Mutating a minibinder against an ArsR-type helix-turn-helix protein

The starting design is a helical minibinder of 88 residues: SLEELADAVYRDMTETVAAFAAGESVETLRRLIRRANRSIDRLLRRMREEGASDEAFEFVEGMKAVFLARMASRLADAERRERERRSQ

Its target is a bacterial HTH arsR-type domain-containing protein: MTSPAVEALAETFRILGDPTRVRIIDVLASGELCVCDIAELVGMSESAVSHQLRLLRGMRLVRPRRSGRQVYYTLDDQHIIALFRQGLRHVLEERAGTRR

The predicted pose of the binder on its target:
């Protein structure tokens, strides 16, 4: 999932402020990754990814796990699902459409 | 209604994640993932019948993809632990 679906999530959750955060969530869906692997997959510097992960952690959407010298990140599934609920309400909001 | 179907999707996804946290059996986890997948597909079918926007379809398809990839990853870990137990 890399193109229209990722962009739709970003559009719906503009409060998150950045499609980059949605791309990071997408790459973490298949398993935990360290910062360097995330950076390679999303095409960003490690420092930029670390900054985004700090923000996502503050939103409780990701969790760090330390293993030796490495820090791995994984999705916090319960909070991700809560985000999905908000998104579902938003995109299926025909009542918002009726408000014009 | 779409709202009722969306609520069912949320419930099924939540119960699936809770089952992983509770350490439920691999068979239970597979069953719950399949149920969540069916509720998402029911929502998608109703959205087609009601002419939902392209944006709504893209969101729900993206949500489905992320959720199922995540559950598949966690299920594979659970299956590995079960195989290791049987081999020992």
């Amino acid at each position: 999932m890399t193109s229209p679906a990722v962009e739709a999530l970003a559009e719906t959750f503009r409060i998150l402020g950045d499609p980059t955060r949605v791309r990071i969530i997408d790459v973490l869906a298949s398993g935990e990754l360290c910062v360097c692997d995330i950076a390679e997959l999303v095409g960003m510097s490690e420092s930029a990814v670390s900054h985004q992960l700090r923000l996502l952690r503050g939103m409780r959407l990701v969790r760090p796990r330390r293993s030796g010298r490495q820090v791995y990140y994984t999705l916090d599934d319960q909070h991700i699902i809560a985000l999905f609920r908000q998104g579902l309400r938003h995109v299926l909001e025909e009542r918002a459409g009726t408000r014009r | 209604s779409l709202e009722e179907l969306a609520d069912a999707v949320y419930r099924d996804m939540t119960e699936t994640v809770a089952a992983f946290a509770a350490g439920e059996s691999v068979e239970t986890l597979r069953r719950l993932i399949r149920r969540a997948n069916r509720s998402i597909d029911r929502l998608l079918r109703r959205m087609r019948e009601e002419g939902a926007s392209d944006e709504a379809f893209e969101f729900v398809e993206g949500m489905k993809a992320v959720f199922l990839a995540r559950m598949a990853s966690r299920l594979a870990d659970a299956e590995r632990r079960e195989r290791e137990r049987r081999s020992q």

No design here has been made or tested; all structures and binding effects are predictions.

The binder's third helix lays Phe59, Met63 and Val66 against a hydrophobic surface around target Phe84, while its Arg70 and Arg74 form salt bridges with target Asp77. The first helix rests on target Ile81, Arg85 and Leu88, and the second reaches target Leu92. Each variant mutates the baseline, meaning the best binder so far, and is compared with it.

1. Is Phe59Arg with Phe67Asn predicted to enhance affinity, reduce it or leave it unchanged? To reduce it greatly. On the third helix, Phe59 nestles among target Phe13, Phe84, Gly87, Leu88 and Val91, while Phe67 only grazes the target. The variant has no reliable modelled placement. A charge in that oily pocket is a likely cause, though losing the ring at 67 may also matter.

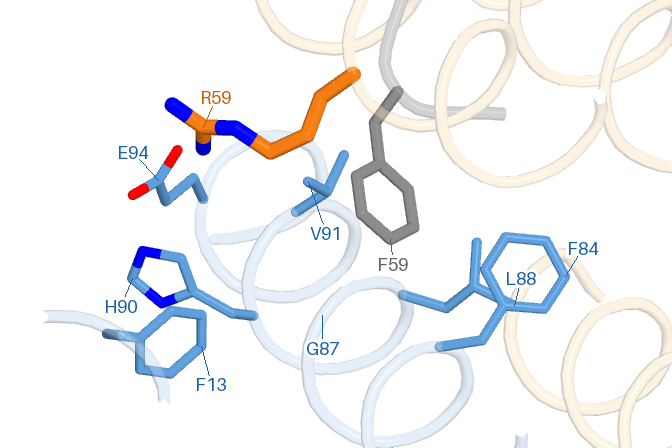
Phe59Arg, with the old side chain gray, the new one orange and target residues blue, including Phe13, Phe84, Leu88 and Val91. Each close-up shows one of several predicted models, with close polar atoms joined by dashes; the text goes by what most predictions agree on, which may be fewer bonds.

2. Does Glu58Tyr with Arg74Gln help or harm predicted binding? Neither, really. Glu58 has no lasting partner, whereas Tyr58 reaches target Pro4 and Ala5. Gln74 gives up the salt bridge to target Asp77, and binder Phe59 loses touch with target Phe84. The gains and losses may cancel, or each may be minor. The starting design remains the baseline.

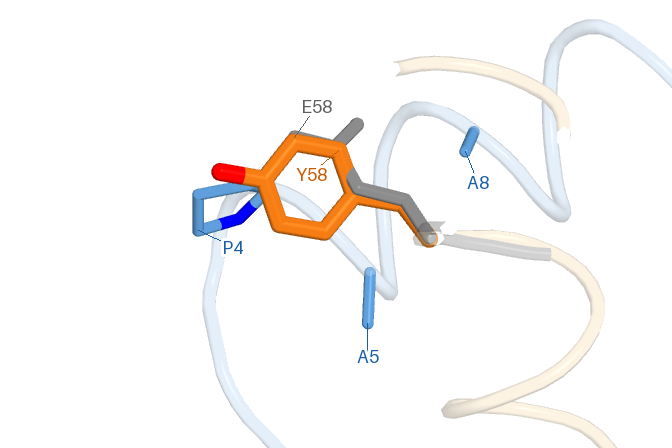
Glu58Tyr beside target Pro4, Ala5 and Ala8.

3. Which prediction fits Leu43Glu with Met71Phe: beneficial, detrimental or neutral? Strongly detrimental. Leu43, on the second helix, leans against target Leu92, and Met71, on the third, just brushes target Asp77. No dependable complex emerges for the variant. Either a charge beside a leucine or a bulky new ring could be responsible, and this pair cannot separate them.

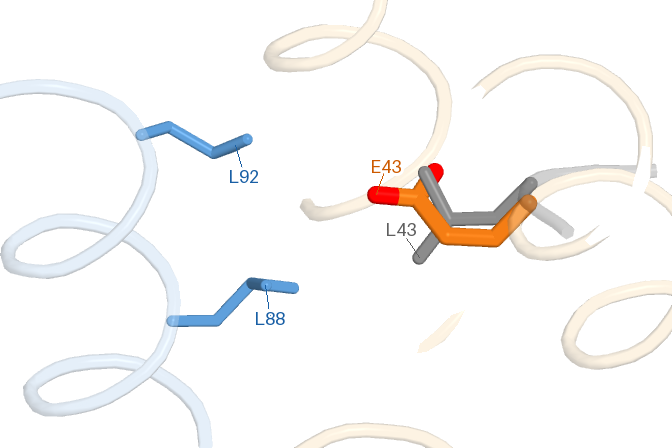
Leu43Glu beside target Leu88 and Leu92.

4. How should Glu3Leu with Leu43Glu be categorised for predicted affinity? As affinity-neutral, so neither mutation is kept. Glu43 retains only a faint touch on target Leu88 and Leu92, but position 3 in the first helix, previously unengaged, now meets target Leu92 and Glu93. Binder Asp7 gains a salt bridge to target Arg89 and binder Glu55 reaches target Val91, while binder Met63 leaves target Leu88. Since Glu43 is tolerated here, either Leu3 compensates for it or Met71Phe is the greater problem in variant 3.

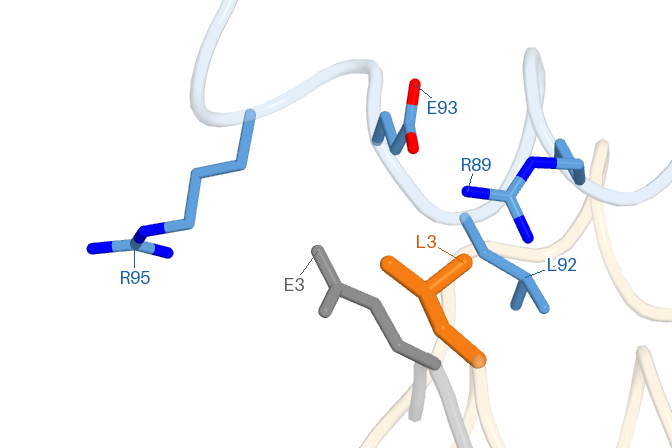
Glu3Leu near target Arg89, Leu92, Glu93 and Arg95.

5. Is Val66Thr with Arg70Glu expected to help or harm binding? To harm it badly. In the baseline, Val66 touches target Phe84. Arg70 lies against target Ala29, Leu75 and Asp77, hydrogen bonds to target Thr74 and the Leu75 backbone, and pairs with the aspartate's charge. The variant cannot be placed with confidence. Glutamate probably repels that aspartate, and threonine adds polarity beside an aromatic ring.

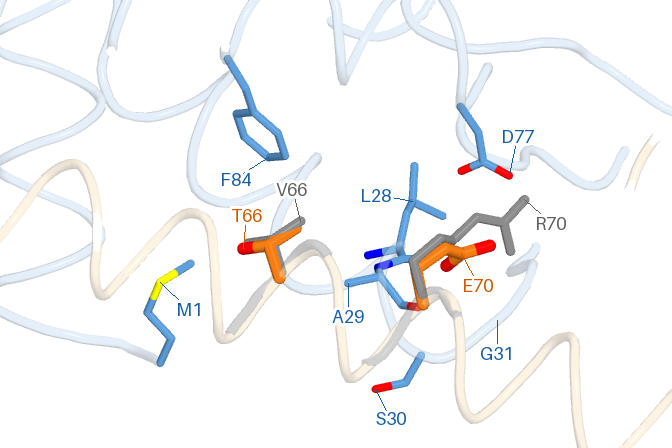
Arg70Glu and Val66Thr, overlaid on the earlier design's pose, near target Ala29, Asp77 and Phe84.

6. Is Phe59Tyr with Ala69Leu computed to be beneficial, detrimental or neutral? Detrimental. Tyr59 stays in the pocket, adds target Thr12, and trades packing against target Phe84 for a hydrogen bond to its backbone. Leu69, further along the third helix, touches target Ala29 just as alanine does. The contacts do not clearly explain the decline, though burying a hydroxyl may cost more than its bond repays.

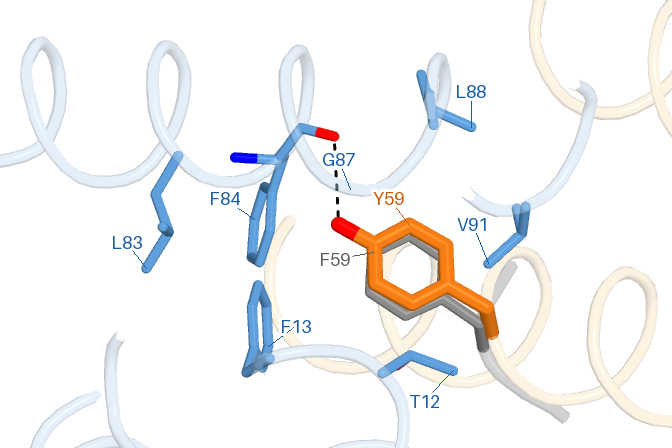
Phe59Tyr among target Thr12, Phe13, Phe84, Leu88 and Val91.

7. Would Glu58Lys with Arg70Asn raise, lower or preserve modelled affinity? Lower it sharply, leaving no trustworthy binding arrangement. Glu58 has no stable target contact to lose, so suspicion falls on position 70, where asparagine is uncharged and probably too short to span target Thr74, Leu75 and Asp77. An effect of the charge reversal at 58 cannot be excluded.

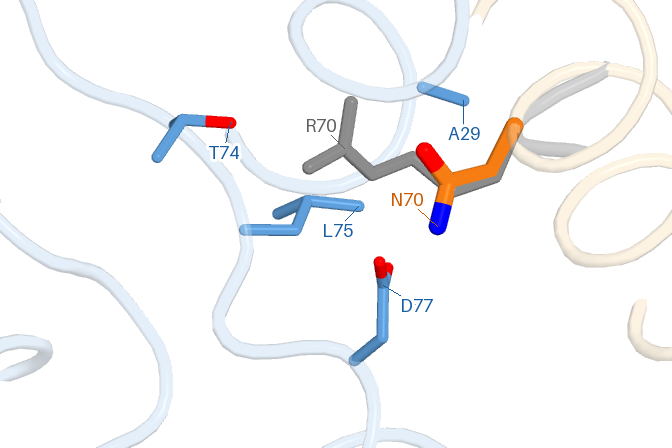
Arg70Asn, overlaid on the earlier design's pose, with target Ala29, Thr74, Leu75 and Asp77.

8. Does Ala56Tyr with Arg70Ile help or harm in the prediction? It harms severely, and the binder's position becomes uncertain. Isoleucine can supply neither the salt bridge nor the side-chain hydrogen bonds of Arg70. Meanwhile Ala56, early in the third helix, sits against target Val91, where a tyrosine might not fit. Both mutations could contribute.

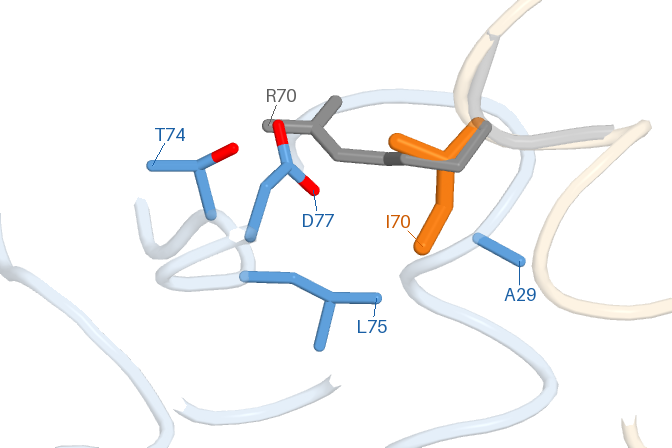
Arg70Ile, overlaid on the earlier design's pose, with target Ala29, Thr74, Leu75 and Asp77.

9. Beneficial, detrimental or neutral: what is expected of Phe59Tyr with Arg70Lys? Strongly detrimental. Tyr59 keeps the pocket contacts and hydrogen bonds to the backbone of target Leu83 and Phe84. Lys70 preserves the packing and the salt bridge to target Asp77, but the hydrogen bonds to target Ala29, Thr74 and Leu75 disappear. Variant 6 also carries Tyr59 and suffers less, which suggests that positive charge alone cannot replace arginine's branched, hydrogen-bonding tip.

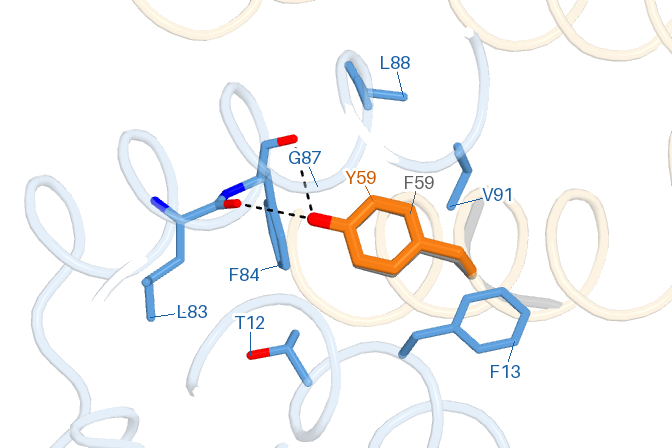
Phe59Tyr, with the old binder overlaid on the new pose, among target Phe13, Leu83, Phe84 and Leu88.

10. Is Glu58Phe with Ala69Val predicted to be affinity-enhancing, affinity-reducing or affinity-neutral? Affinity-enhancing, and both mutations enter the baseline. Phe58 gains a contact with target Pro4, and Val69 covers target Ser30 as well as Ala29, although binder Phe59 slips off target Phe84. Extra nonpolar contact at two points on the third helix plausibly explains the gain, but neither mutation can be credited alone.

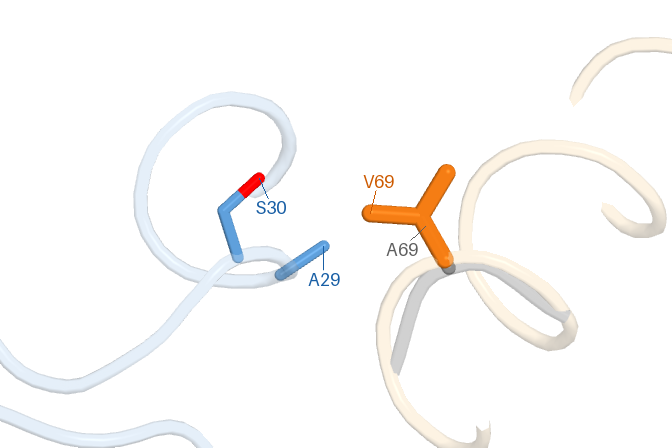
Ala69Val beside target Ala29 and Ser30.

11. Does Val17Leu with Phe59Glu help or harm the new baseline's computed binding? It harms it greatly. Val17, on the first helix, rests on target Asp77 and Ile81, while Phe59 now lies among target Leu9, Thr12, Phe13, Gly87, Leu88 and Val91. The variant finds no convincing placement. Together with variant 1, this suggests that the pocket rejects either charge, though the larger Leu17 may add strain.

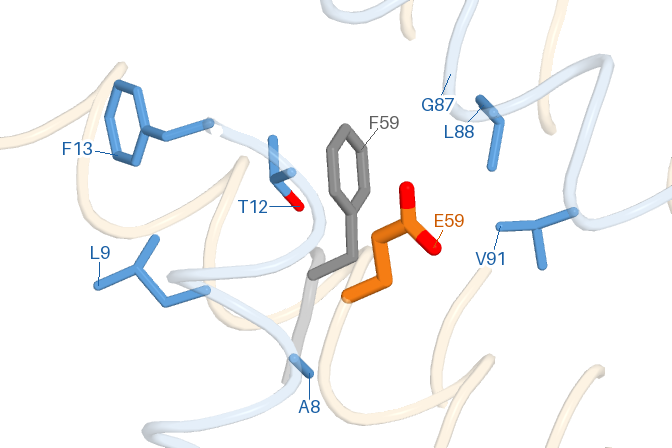
Phe59Glu among target Leu9, Thr12, Phe13, Leu88 and Val91.

12. Is the modelled effect of Tyr10Lys with Arg74Lys beneficial, detrimental or neutral? Heavily detrimental. Tyr10, on the first helix, covers target Ile81 and Arg85. Lys10 exchanges the isoleucine for target Leu88 and stays beside the arginine, bringing like charges together. Binder Phe58 and Met63 also lose target Pro4 and Leu88, respectively. Because Lys74 keeps the salt bridge to target Asp77, position 10 seems the likelier cause.

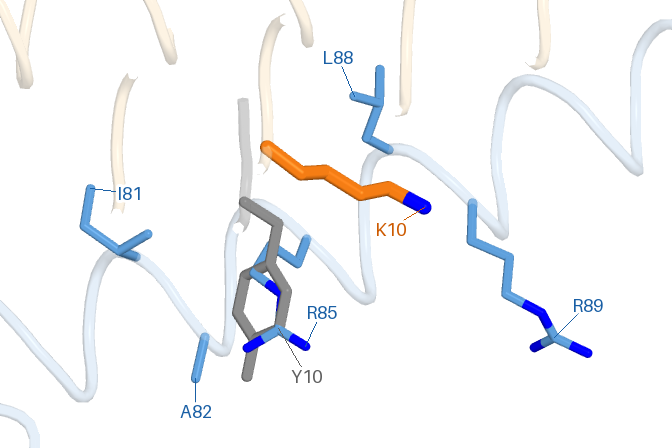
Tyr10Lys near target Ile81, Arg85 and Leu88.

13. Where does Tyr10Trp with Thr14Ile fall for predicted affinity? It is affinity-reducing. Trp10 holds on to target Arg85 but loses Ile81. One helical turn along, Ile14 settles against that target isoleucine, which threonine only skims, and binder Phe58 loses target Pro4. Both replacements of Tyr10 give up its isoleucine contact, hinting that tyrosine fits this spot particularly well.

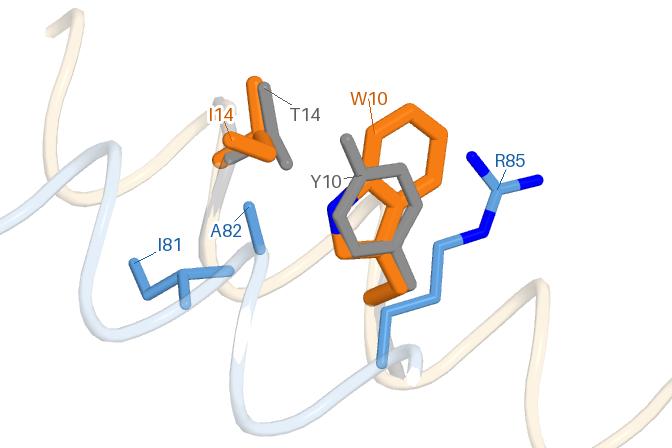
Tyr10Trp and Thr14Ile beside target Ile81, Ala82 and Arg85.

14. Should Glu50Leu with Gly62Arg be expected to help or harm binding? To harm it. Position 50, on the second helix, keeps its backbone hydrogen bond to target Arg95. Gly62, on the third, hardly reaches the target, whereas Arg62 extends to target Val22. Binder Phe59 regains target Phe84 but loses Leu9 and Thr12, and binder Phe58 leaves target Pro4. Arginine may be too polar for these surroundings, though Leu50 could share the blame.

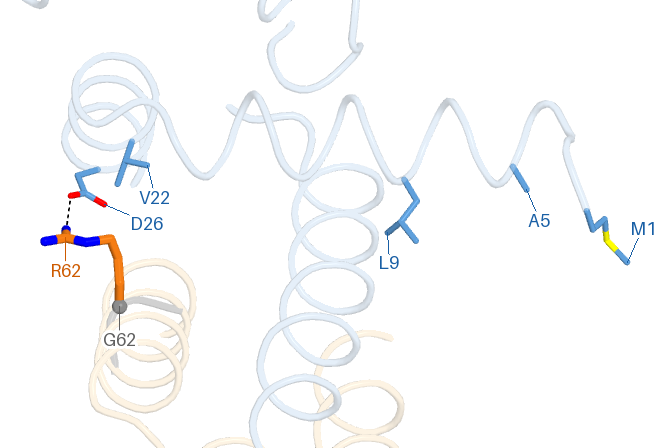
Gly62Arg near target Ala5, Leu9, Val22 and Asp26.

15. Which word suits the prediction for Leu2Val with Gly62Trp: beneficial, detrimental or neutral? Beneficial, and both mutations are carried forward. Val2, at the start of the first helix, touches target Leu92 as leucine does. Trp62 spreads across target Leu9, Leu16, Val22, Ile25 and Phe84 and hydrogen bonds to target Asp26. Binder Val66 gains target Ile25, binder Phe59 swaps target Thr12 for Phe84, and binder Phe58 loses target Pro4. Tryptophan is not tested alone, but it probably drives the gain, since its ring can fill a hydrophobic hollow while donating a hydrogen bond.

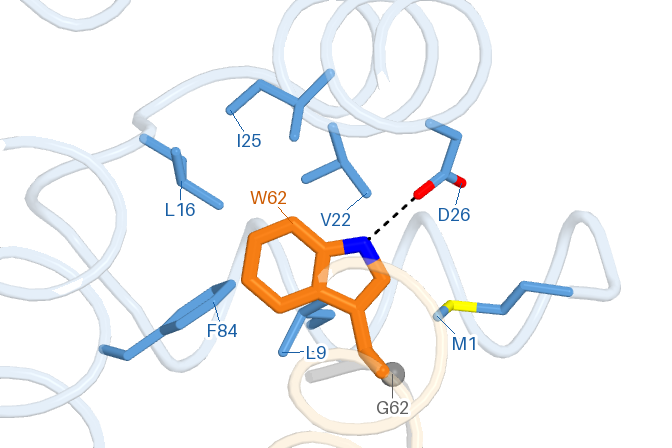
Gly62Trp among target Leu9, Leu16, Val22, Ile25, Asp26 and Phe84.

16. Does Val60Trp with Arg70Ser enhance, reduce or preserve computed affinity? It reduces it drastically, with no credible complex remaining. Serine is uncharged and probably too small to maintain arginine's links to target Thr74, Leu75 and Asp77. Val60, on the third helix, scarcely meets target Leu88, so a tryptophan there might also crowd the binder's own helices.

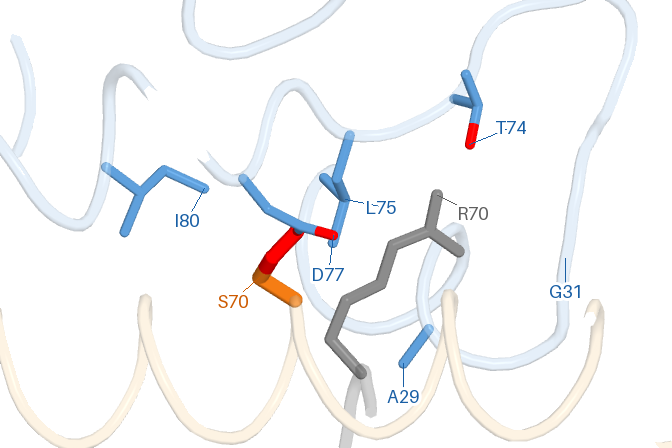
Arg70Ser near target Ala29, Thr74, Leu75 and Asp77.

17. Does Val66Arg with Arg70Tyr help or harm modelled binding? It harms it a great deal. Arg66 abandons target Ile25 and Phe84 for a salt bridge with target Asp26, which loses its hydrogen bond to binder Trp62. Tyr70 keeps the packing and hydrogen bonds to target Asp77, but lacks the salt bridge and the bonds to target Thr74 and Leu75. The new contacts, including binder Phe67 against target Ile81, apparently cannot repay those displaced.

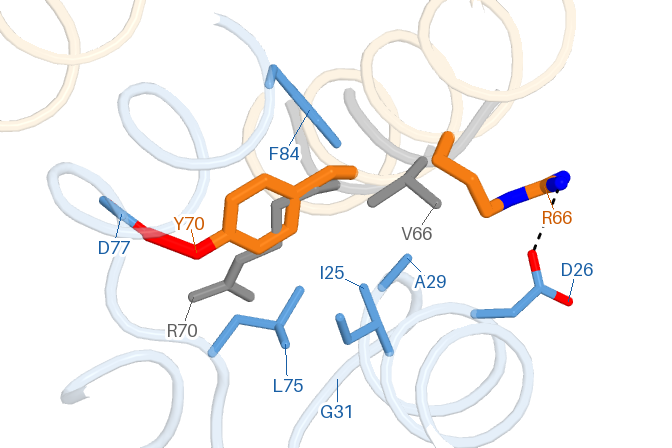
Arg70Tyr and Val66Arg with target Ile25, Asp26, Leu75, Asp77 and Phe84.

18. Is Val2Glu with Met63Phe predicted to be beneficial, detrimental or neutral? Detrimental. Glu2 still touches target Leu92. Phe63 keeps target Phe84 but shifts from Leu88 to Ile80 and Ile81. Binder Trp62 and Val66 both lose target Phe84, and binder Met47 loses target Leu92, although binder Val9 and Leu43 pick up target Phe84 and Leu88, respectively. The rigid ring may disturb packing that flexible methionine accommodates, and the new charge at 2 may cost something too.

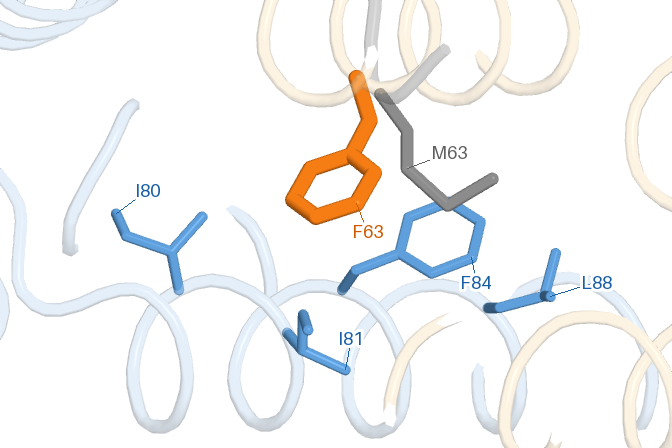
Met63Phe among target Ile80, Ile81, Phe84 and Leu88.

The best design overall is variant 15, which carries Leu2Val, Glu58Phe, Gly62Trp and Ala69Val. Its interface is modelled with confidence, and it is predicted to bind far better than the starting design.

Its sequence is: SVEELADAVYRDMTETVAAFAAGESVETLRRLIRRANRSIDRLLRRMREEGASDEAFFFVEWMKAVFLVRMASRLADAERRERERRSQ

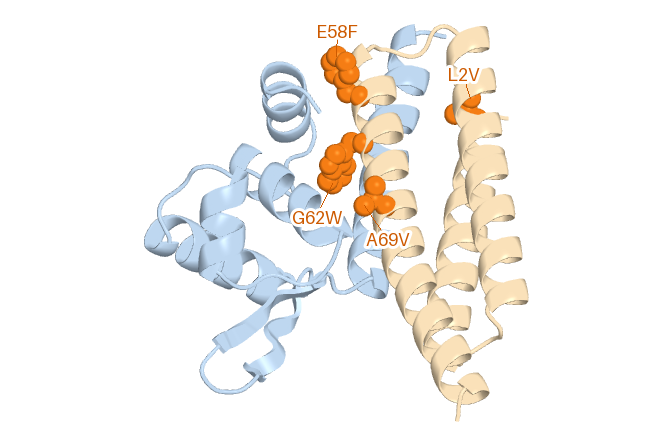
The whole final complex, with the target pale blue, the binder pale orange and the side chains that differ from the start as orange spheres.

Against this target, the predictions favor a third helix with a broad hydrophobic face and a precise polar anchor. Phenylalanine at binder position 59 suits the pocket between target Phe13, Leu88 and Val91. Tryptophan at 62 fills the hollow by target Leu16, Val22 and Ile25 while bonding to Asp26, and binder Met63 and Val66 complete the cover of target Phe84. At the edges, binder Phe58 and Val69 are favored as a pair, ending up against target Ala8 and against target Ala29 and Ser30, respectively. The anchor is binder Arg70, which ties together target Thr74, Leu75 and Asp77, whereas the salt bridge from binder Arg74 appears more dispensable. On the first helix, tyrosine at 10 is preferred for spanning target Ile81 and Arg85.

Because the mutations come in pairs, lessons about single positions are inferences. The most consistent is to keep Arg70, since every variant replacing it fares far worse, even with lysine. The predictions also disfavor a charge or hydroxyl at binder position 59, arginine at 62 or 66, phenylalanine at 63, and lysine or tryptophan at 10. They favor adding nonpolar contact where the binder leaves the target uncovered, while leaving the anchor's hydrogen bonds intact.